Refining an antibody fragment against an archaeal DNA-binding domain

The target is an AbrB/MazE/SpoVT family DNA-binding domain-containing protein from Archaea.

Target sequence: MNQLKRKVYKRGSSYEVTIPKSLLWNLDIEKKYCIVFKREKNKWKFKFELLKNKKEKIGELWRRVYKRGSSYETTLPLPILFNLDLKKKYFAVFDSDLSIELERGDDK

Starting antibody Fv, with heavy (H:) and light (L:) chains each numbered sequentially: VH: EVQLQQSGAELVRAGSSVKMSCKASGYTFAYKTMNWVKQRPGQGLEWIGYILPDSGSTKYNEKFKGKTTLTVDKSSSTAYMQLRSLTSEDSAVYFCARSRIHGFSYIIDYWGQGTTLTVSS VL: DIQMTQTTSSLSASLGDRVTISCRASQDIDNYLNWYQQKPDGTVSLLIYYADELQSGVPSRFSGSGSGTDYSLTISNLEQEDIATYFCQQSKDTPYTFGGGTKLEIK

The predicted pose of the binder on its target:
């Protein structure tokens, strides 16, 4: 309904995901961005920041947003992947409230 | 200049439906989230929900789920709110209000002038 | 749901005064607290966001403070145009919720 699912892909030693285009609605396509992840109690939140504004901050995990053709991709930081059975398929589930969680794919 | 121009006052009968509009100008409509807020006479403000104009994605206050439907027309930069099965409890001023992202949340930064809805028995 | 409480519903003050309006959240909202002004004609505008950030175009006599569950709006050097009702609002979690409002009158 309000959830935007994207398959999580393993690429070498990293796990990557395409960012739903509907979440990029307020970004200037000519600028370079990071996605910033933060753990808040029992869920992960995200926001977009300009790459040039990157600053070290405790509790924030910065990952570059890469343009790939007409798509935008990023890598998922290890803390979000914690406790996952990496032999299973996962989806990143983005929500309009700026939250993200991982869902295990069903047997089918 | 950011402007949210809401449709005029409505007088409607209980049990019917109403659809009110909010026309945005002065910014790129698709780039900001649109909220709706209810204010009953002499009372505080209640957040109804928001819609992301680009995707049509919505989030509702559970209290208003089933009562309200939020939609947009991107070509006219207009947001709509439909209220159904009207009762006297629905008599209120309804605001559209746009929001921008700040940090990990949304900040409502500009409000329309409000649409007064009066529901008669 | 996060409840927002403004215990003072009405406040009377003189021109030039400093007034403080309080707002309390039912749980920690991590500074996701905004203040709105509603003029007598019904016009609503943003004053302060993220607890203490001044919205562009808002006079510097408005300021916000607080953290956790307790927040305040301060108006220094009160002016006639400040006659309004002031609402706090949390944007930490949906549903977003507002305080009951504090009506400011000038005697």
């Amino acid at each position: 309904m309000n959830q935007l699912k994207r398959k999580v892909y393993k690429r070498g030693s990293s796990y990557e995901v395409t960012i739903p285009k509907s979440l990029l609605w307020n970004l200037d396509i000519e600028k370079k961005y990071c996605i910033v992840f933060k753990r808040e109690k029992n869920k992960w939140k995200f926001k977009f920041e300009l790459l040039k504004n990157k600053k070290e901050k405790i509790g924030e995990l910065w990952r570059r947003v890469y343009k790939r053709g007409s798509s935008y991709e990023t890598t998922l930081p290890l803390p979000i992947l914690f406790n996952l059975d990496l032999k299973k398929k996962y989806f990143a589930v983005f929500d309009s409230d700026l939250s993200i969680e991982l869902e295990r794919g069903d047997d089918k | 200049e950011v402007q949210l121009q809401q449709s005029g006052a409505e007088l409607v009968r209980a049990g019917s439906s109403v659809k009110m509009s909010c026309k945005a100008s002065g910014y790129t409509f698709a780039y900001k989230t649109m909220n709706w807020v209810k204010q009953r006479p002499g009372q505080g403000l209640e957040w109804i929900g928001y819609i992301l104009p680009d995707s049509g994605s919505t989030k509702y206050n559970e209290k208003f789920k089933g009562k309200t439907t939020l939609t947009v027309d991107k070509s006219s930069s207009t947001a709509y709110m439909q209220l159904r099965s009207l009762t006297s409890e629905d008599s209120a001023v309804y605001f559209c209000a746009r929001s921008r992202i700040h940090g990990f949340s949304y900040i409502i930064d500009y409000w329309g002038q409000g649409t007064t809805l009066t529901v008669s028995s | 749901d996060i409840q927002m409480t403004q215990t003072t519903s009405s406040l009377s003050a003189s021109l030039g005064d400093r007034v403080t309006i309080s707002c309390r959240a039912s749980q920690d909202i991590d500074n996701y607290l905004n203040w709105y002004q509603q003029k007598p004609d019904g016009t609503v505008s943003l004053l302060i966001y993220y607890a203490d950030e001044l919205q562009s175009g808002v006079p510097s006599r408005f300021s916000g403070s607080g953290s956790g569950t307790d927040y305040s709006l301060t108006i220094s050097n009160l002016e006639q145009e400040d006659i309004a009702t002031y609402f706090c609002q949390q944007s930490k979690d949906t549903p977003y919720t507002f305080g009951g409002g504090t009506k400011l009158e000038i005697k």

All structures and binding outcomes here are computational predictions, not assay results.

The first round changes H:leucine 52 to tyrosine and L:aspartate 93 to serine, which shifts predicted binding very unfavorably. H:Leu52 rests against target Ser96, and L:Asp93 forms a salt bridge with target Lys43. Serine cannot supply that charge, but the variant has no reliable pose to show which change matters. The starting sequence remains the working design.

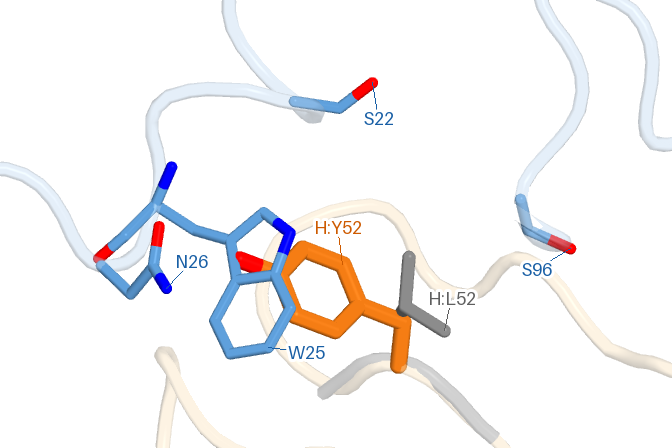
H:leucine 52 to tyrosine, overlaid on the earlier pose near target Ser22, Trp25 and Ser96, with the old side chain gray, the new orange and target residues blue. Dashes in these pictures mark polar contacts in a single prediction; the text goes by what most predictions agree on, which may be fewer bonds.

Round 2 changes H:alanine 30 to threonine, H:tyrosine 50 to tryptophan, H:phenylalanine 104 to tryptophan and H:tyrosine 106 to arginine; the binder is now predicted to bind more readily. In CDR-H3, H:Trp104 keeps the packing on target Val36, Lys38, Lys45, Phe46 and Lys47 and adds a backbone hydrogen bond to Lys45. H:Trp50 gives up hydrogen bonds to the target backbone, but still bonds to Ser96 and now also packs on Asp97. H:Arg106 keeps a bond to the target's Ser96 backbone while losing Leu98, and H:Thr30 makes no lasting contact. Broader aromatic surfaces may help, though no substitution is isolated. All four enter the working design.

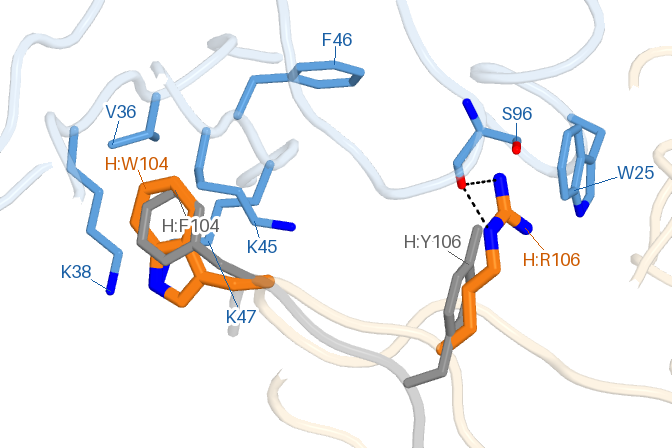
H:phenylalanine 104 to tryptophan and H:tyrosine 106 to arginine, with target Val36, Lys38, Lys45, Phe46, Lys47 and Ser96.

Round 3 changes H:aspartate 54 to asparagine, and the modeled interface is likely worse than that of the working design. In CDR-H2, H:Asp54 sits against target Ser22, whereas asparagine only grazes it. The two are similar in size, so the carboxylate, a better hydrogen-bond acceptor, probably suits the serine hydroxyl. Aspartate stays.

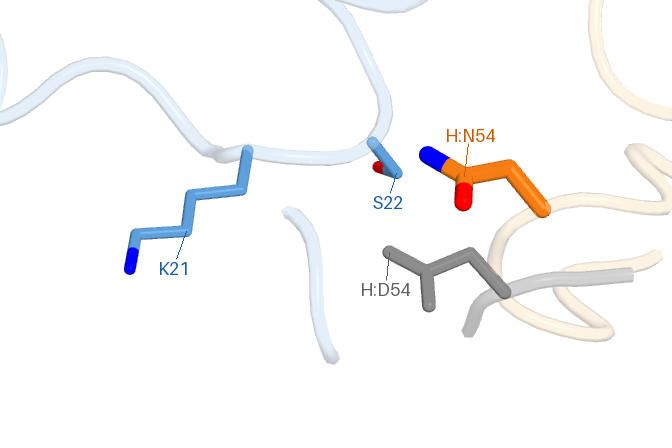
H:aspartate 54 to asparagine, with target Lys21 and Ser22.

If the binder undergoes H:tryptophan 104 to leucine, as in round 4, the complex is expected to form far less readily. No dependable pose remains. Leucine is hydrophobic too, but probably too small to replace a flat ring spread across target Val36, Phe46 and the neighboring lysines. Tryptophan stays.

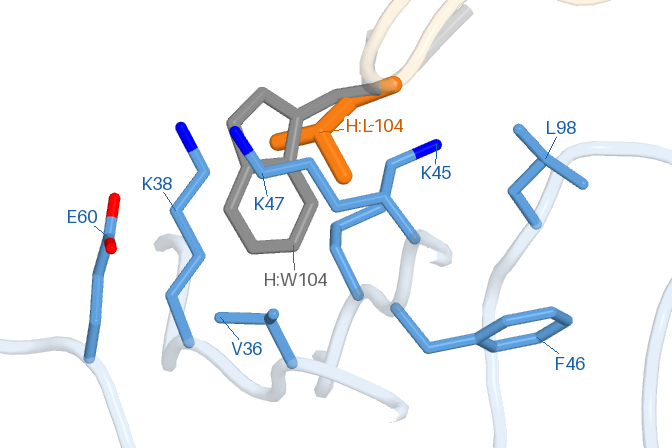
H:tryptophan 104 to leucine, overlaid on the earlier pose near target Val36, Lys38, Phe46 and Lys47.

Round 5 changes H:lysine 32 to phenylalanine, and predicted affinity increases. Both CDR-H1 side chains lie against target Trp25, but an uncharged aromatic ring plausibly suits that indole better than a flexible, charged chain. Elsewhere, H:Ser57 gains hydrogen bonds to target Asp95 and Ser96. H:Phe32 joins the working design.

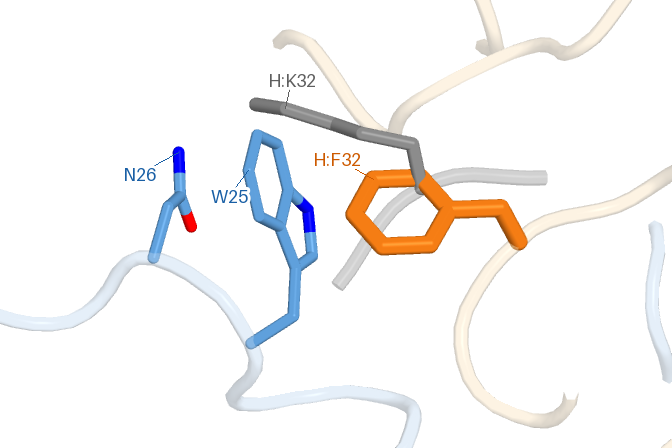
H:lysine 32 to phenylalanine, with target Trp25 and Asn26.

Round 6 combines H:tyrosine 31 to glutamate, H:arginine 100 to valine, H:isoleucine 101 to valine and H:tryptophan 104 to glutamine. The model suggests much looser binding and finds no convincing pose. The first three original residues all touch target Trp25, so this set probably strips packing from that ring and the Val36 patch at once. None is kept.

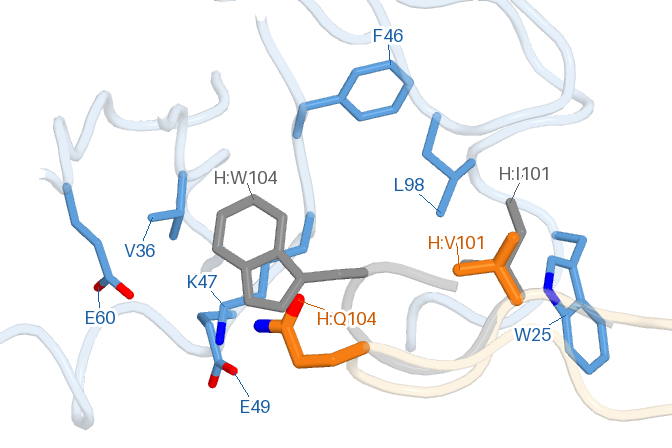
H:tryptophan 104 to glutamine and H:isoleucine 101 to valine, overlaid on the earlier pose near target Trp25, Val36, Phe46 and Leu98.

Round 7 places H:tyrosine 31 to glutamate, H:aspartate 54 to glutamine, H:serine 55 to leucine and H:isoleucine 101 to tyrosine in the working design, shifting predicted binding sharply for the worse. H:Tyr31 and H:Asp54 both meet target Ser22, H:Ser55 touches Leu4, and H:Ile101 fits against Leu23, Trp25 and Leu98. Larger replacements may crowd these sites, but without a settled pose the cause is uncertain. The set is dropped.

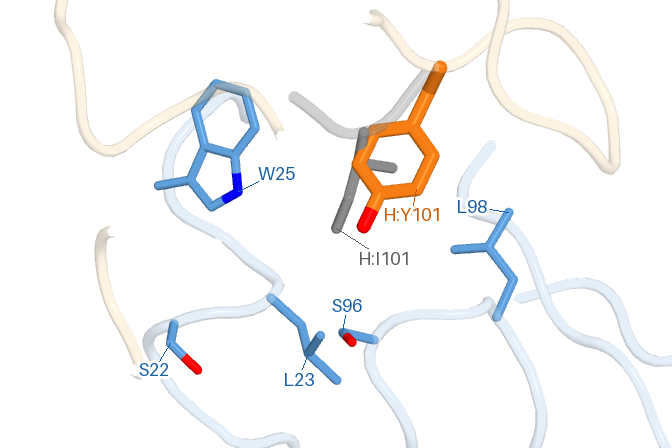
H:isoleucine 101 to tyrosine, with target Leu23, Trp25 and Leu98.

Round 8 changes H:phenylalanine 32 to glutamine, H:serine 57 to leucine, H:isoleucine 101 to tyrosine and L:aspartate 93 to tyrosine; the binder is now expected to bind far less readily. No trustworthy pose emerges. Glutamine removes a ring from target Trp25, and leucine lacks the hydroxyl that bonds to Asp95 and Ser96. Any relief of repulsion between L:Asp93 and target Glu40 does not compensate, and the working design stands.

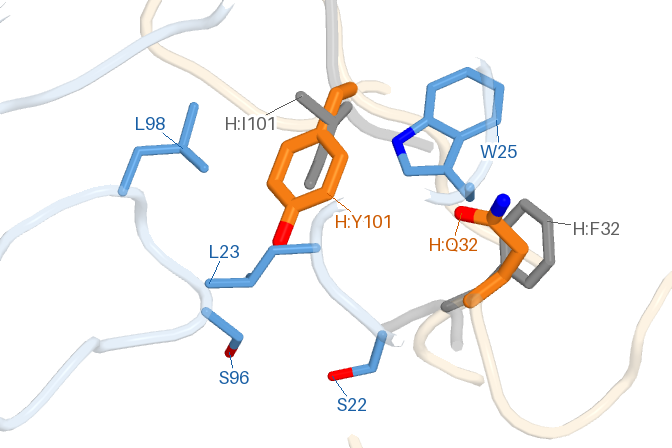
H:isoleucine 101 to tyrosine and H:phenylalanine 32 to glutamine, with target Leu23, Trp25 and Leu98.

Round 9 changes H:serine 105 to aspartate and L:aspartate 93 to serine, giving a modeled interface that is likely far worse, with no clear pose. H:Ser105 only brushes target Leu98, and L:Asp93 lies near the like-charged Glu40, so the old contacts explain little. A new charge beside a leucine may be costly. Both are discarded.

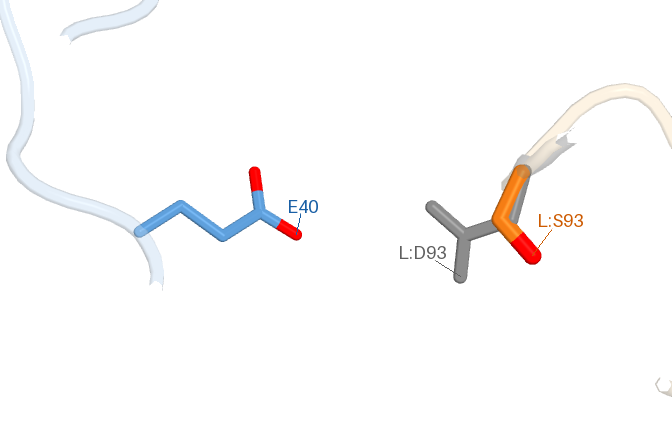
L:aspartate 93 to serine, overlaid on the earlier pose near target Glu40.

With H:isoleucine 101 to valine and H:tryptophan 104 to tyrosine in round 10, the complex is predicted to form much less readily. Valine no longer reaches target Leu23. Tyrosine gains hydrogen bonds to target Glu60 and the Lys45 region but loses Val36, and H:Phe32 leaves target Trp25. The new polar contacts apparently cannot repay the lost packing, and neither substitution is kept.

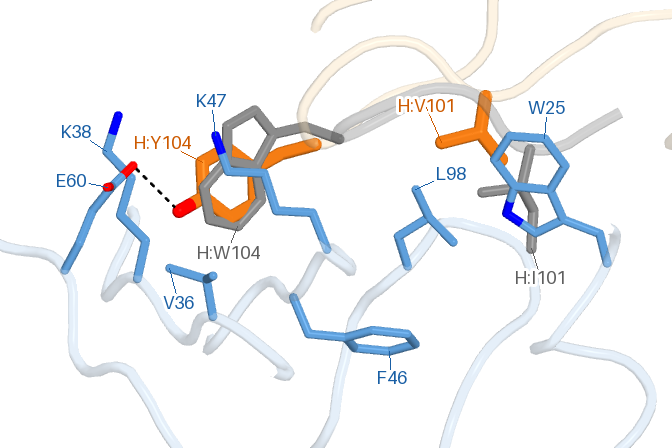
H:tryptophan 104 to tyrosine and H:isoleucine 101 to valine, with target Trp25, Val36, Glu60 and Leu98.

Round 11 reverts H:tryptophan 50 to tyrosine, H:tryptophan 104 to phenylalanine and H:arginine 106 to tyrosine, and changes L:aspartate 93 to serine. Predicted affinity decreases steeply. The restored residues recover their earlier contacts, while L:Ser93 scarcely reaches target Lys43. However, the pose moves, separating H:Tyr31 from target Ser22, H:Phe32 from Trp25 and H:Leu52 from Leu4. Good local contacts may thus come at a cost elsewhere. The working design is unchanged.

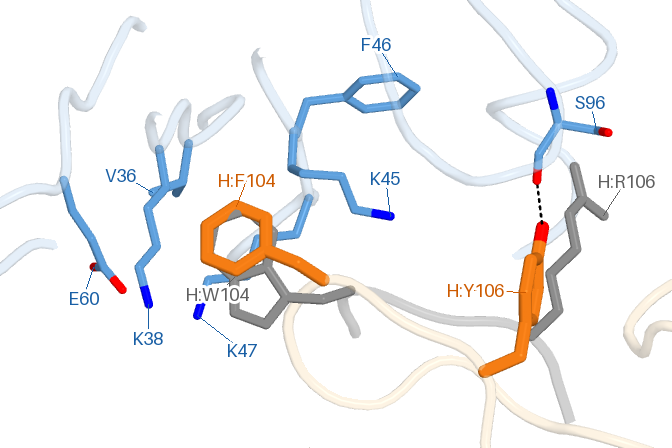
H:tryptophan 104 to phenylalanine and H:arginine 106 to tyrosine, with target Val36, Lys38, Phe46 and Ser96.

Round 12 changes H:arginine 100 to leucine, which the model suggests loosens binding greatly, leaving no credible pose. H:Arg100 lies against target Trp25. Its flat, positive guanidinium group may interact with the indole in a way that neither leucine nor the earlier valine can. Arginine stays.

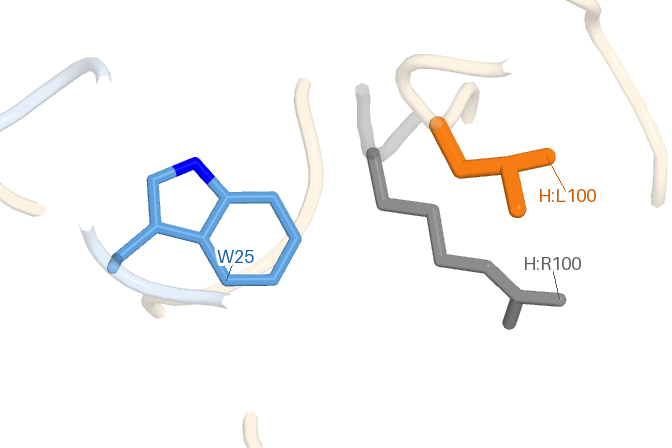
H:arginine 100 to leucine, with target Trp25.

In round 13, H:tyrosine 31 to phenylalanine and H:serine 57 to lysine shift predicted binding very unfavorably, and the pose becomes uncertain. Phenylalanine preserves the ring that meets target Lys21, Ser22 and Trp25, losing only its hydroxyl. Lysine could pair with target Asp95 but may be too long for the serine's place. The effects cannot be separated, and both are dropped.

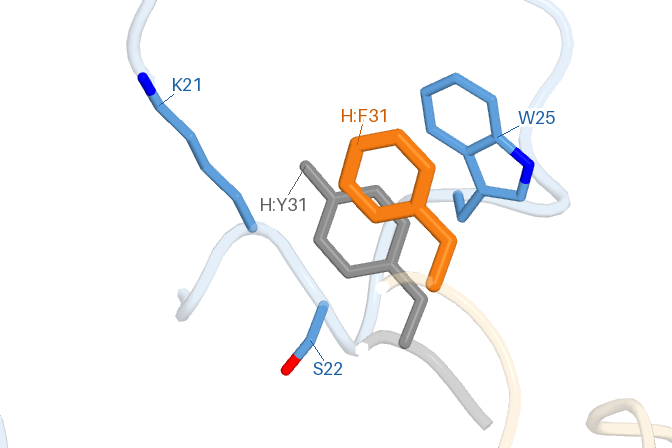
H:tyrosine 31 to phenylalanine, with target Lys21, Ser22 and Trp25.

Round 14 changes H:tyrosine 31 to lysine and H:arginine 106 to phenylalanine; the binder is now predicted to bind much less readily, with no firm pose. Lysine removes a ring from target Trp25 and brings positive charge near Lys21, while phenylalanine has no side-chain donor for the target's Ser96 backbone. Either could be responsible, and neither is kept.

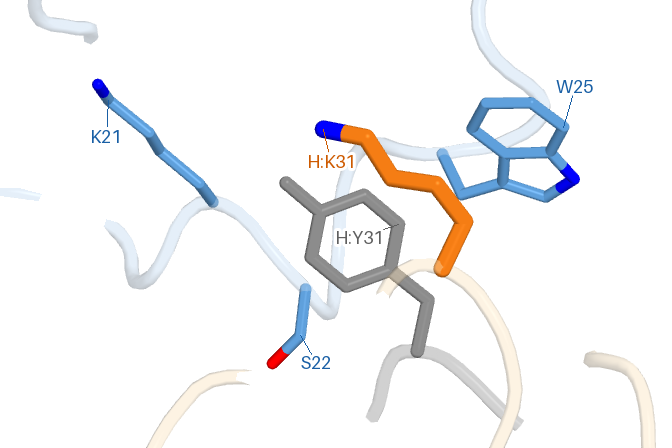
H:tyrosine 31 to lysine, with target Lys21, Ser22 and Trp25.

Round 15 changes H:serine 57 to glycine and L:lysine 92 to phenylalanine, and the modeled interface is likely about equal to that of the working design. Glycine gives up the hydrogen bonds to target Asp95 and Ser96, and H:Lys59 loses its salt bridge to Asp95. L:Phe92 has no steady contact, but removes a positive charge near target Lys38. Either these effects cancel or the contacts matter little. The working design is retained.

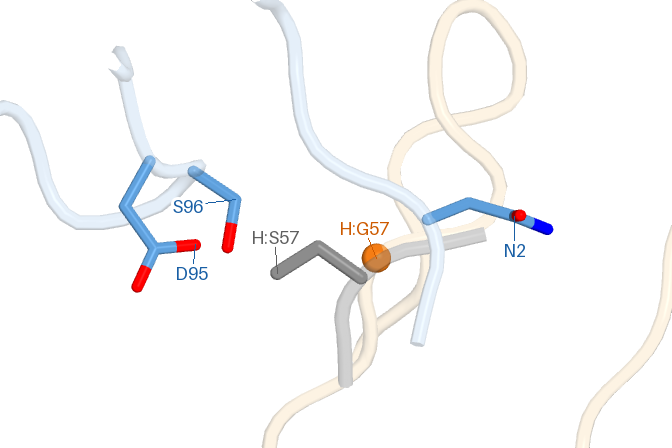
H:serine 57 to glycine, with target Asn2, Asp95 and Ser96.

When round 16 changes H:leucine 52 to phenylalanine and H:lysine 59 to tyrosine, the complex is expected to form more readily. H:Phe52 keeps target Leu4 and Ser96 and also reaches Ser22. H:Tyr59 replaces salt bridges to target Asp95 and Asp97 with hydrogen bonds and packing on both, and removes a like charge near Lys43. Either ring may account for the gain, and both enter the working design.

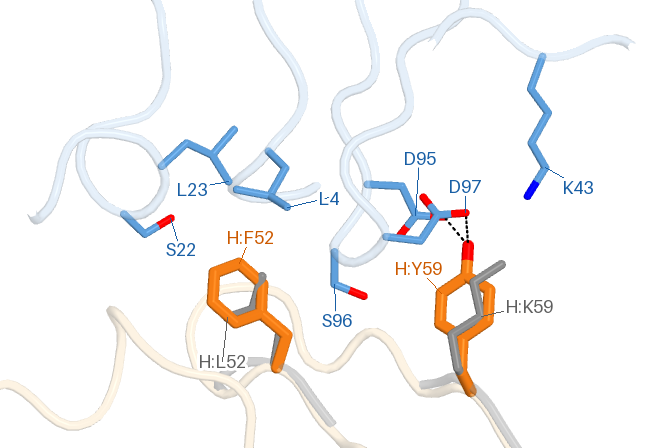
H:lysine 59 to tyrosine and H:leucine 52 to phenylalanine, with target Leu4, Ser22, Asp95, Ser96 and Asp97.

Following H:aspartate 54 to glycine and H:serine 105 to aspartate in round 17, predicted affinity falls sharply and no reliable pose is found. Glycine removes the side chain that bonds to target Ser22, and aspartate again puts charge near Leu98. Both are plausible causes, and both are discarded.

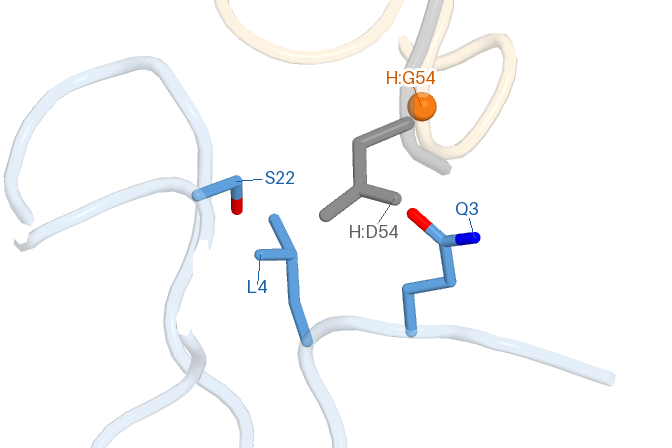
H:aspartate 54 to glycine, with target Gln3, Leu4 and Ser22.

The best design is that of round 16, which carries the substitutions of rounds 2, 5 and 16. It is predicted to bind far better than the start, with a confidently modeled interface.

Final sequence: VH: EVQLQQSGAELVRAGSSVKMSCKASGYTFTYFTMNWVKQRPGQGLEWIGWIFPDSGSTYYNEKFKGKTTLTVDKSSSTAYMQLRSLTSEDSAVYFCARSRIHGWSRIIDYWGQGTTLTVSS VL: DIQMTQTTSSLSASLGDRVTISCRASQDIDNYLNWYQQKPDGTVSLLIYYADELQSGVPSRFSGSGSGTDYSLTISNLEQEDIATYFCQQSKDTPYTFGGGTKLEIK

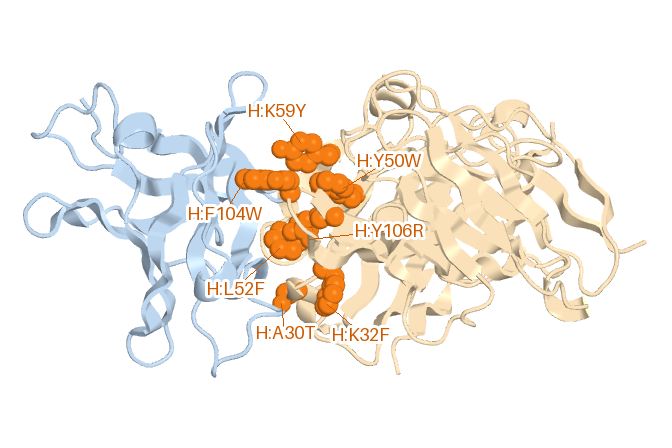
The final complex, with the target pale blue, the binder pale orange and side chains that differ from the start as orange spheres.

The predictions favor a binder that covers three target regions, mainly through its heavy chain. Around target Trp25 and Leu23, they favor aromatic H:Tyr31 and H:Phe32, cationic H:Arg100 and hydrophobic H:Ile101, with the carboxylate of H:Asp54 on nearby Ser22. The strand surface around target Val36, Phe46 and the adjacent lysines suits a large aromatic, H:Trp104. The target loop from Asp95 to Asp97 suits rings and hydrogen-bond donors: H:Trp50, H:Phe52, H:Tyr59 and H:Arg106, although these were introduced only in groups. At H:57, small residues appear acceptable.

The clearest substitutions to avoid, each tested alone, are leucine at H:100 or H:104 and asparagine at H:54. Replacing H:Tyr31, H:Ile101 or L:Asp93, placing aspartate at H:105, or enlarging H:Ser57 always accompanied much weaker predicted binding, but only in combinations, so those cautions are less certain.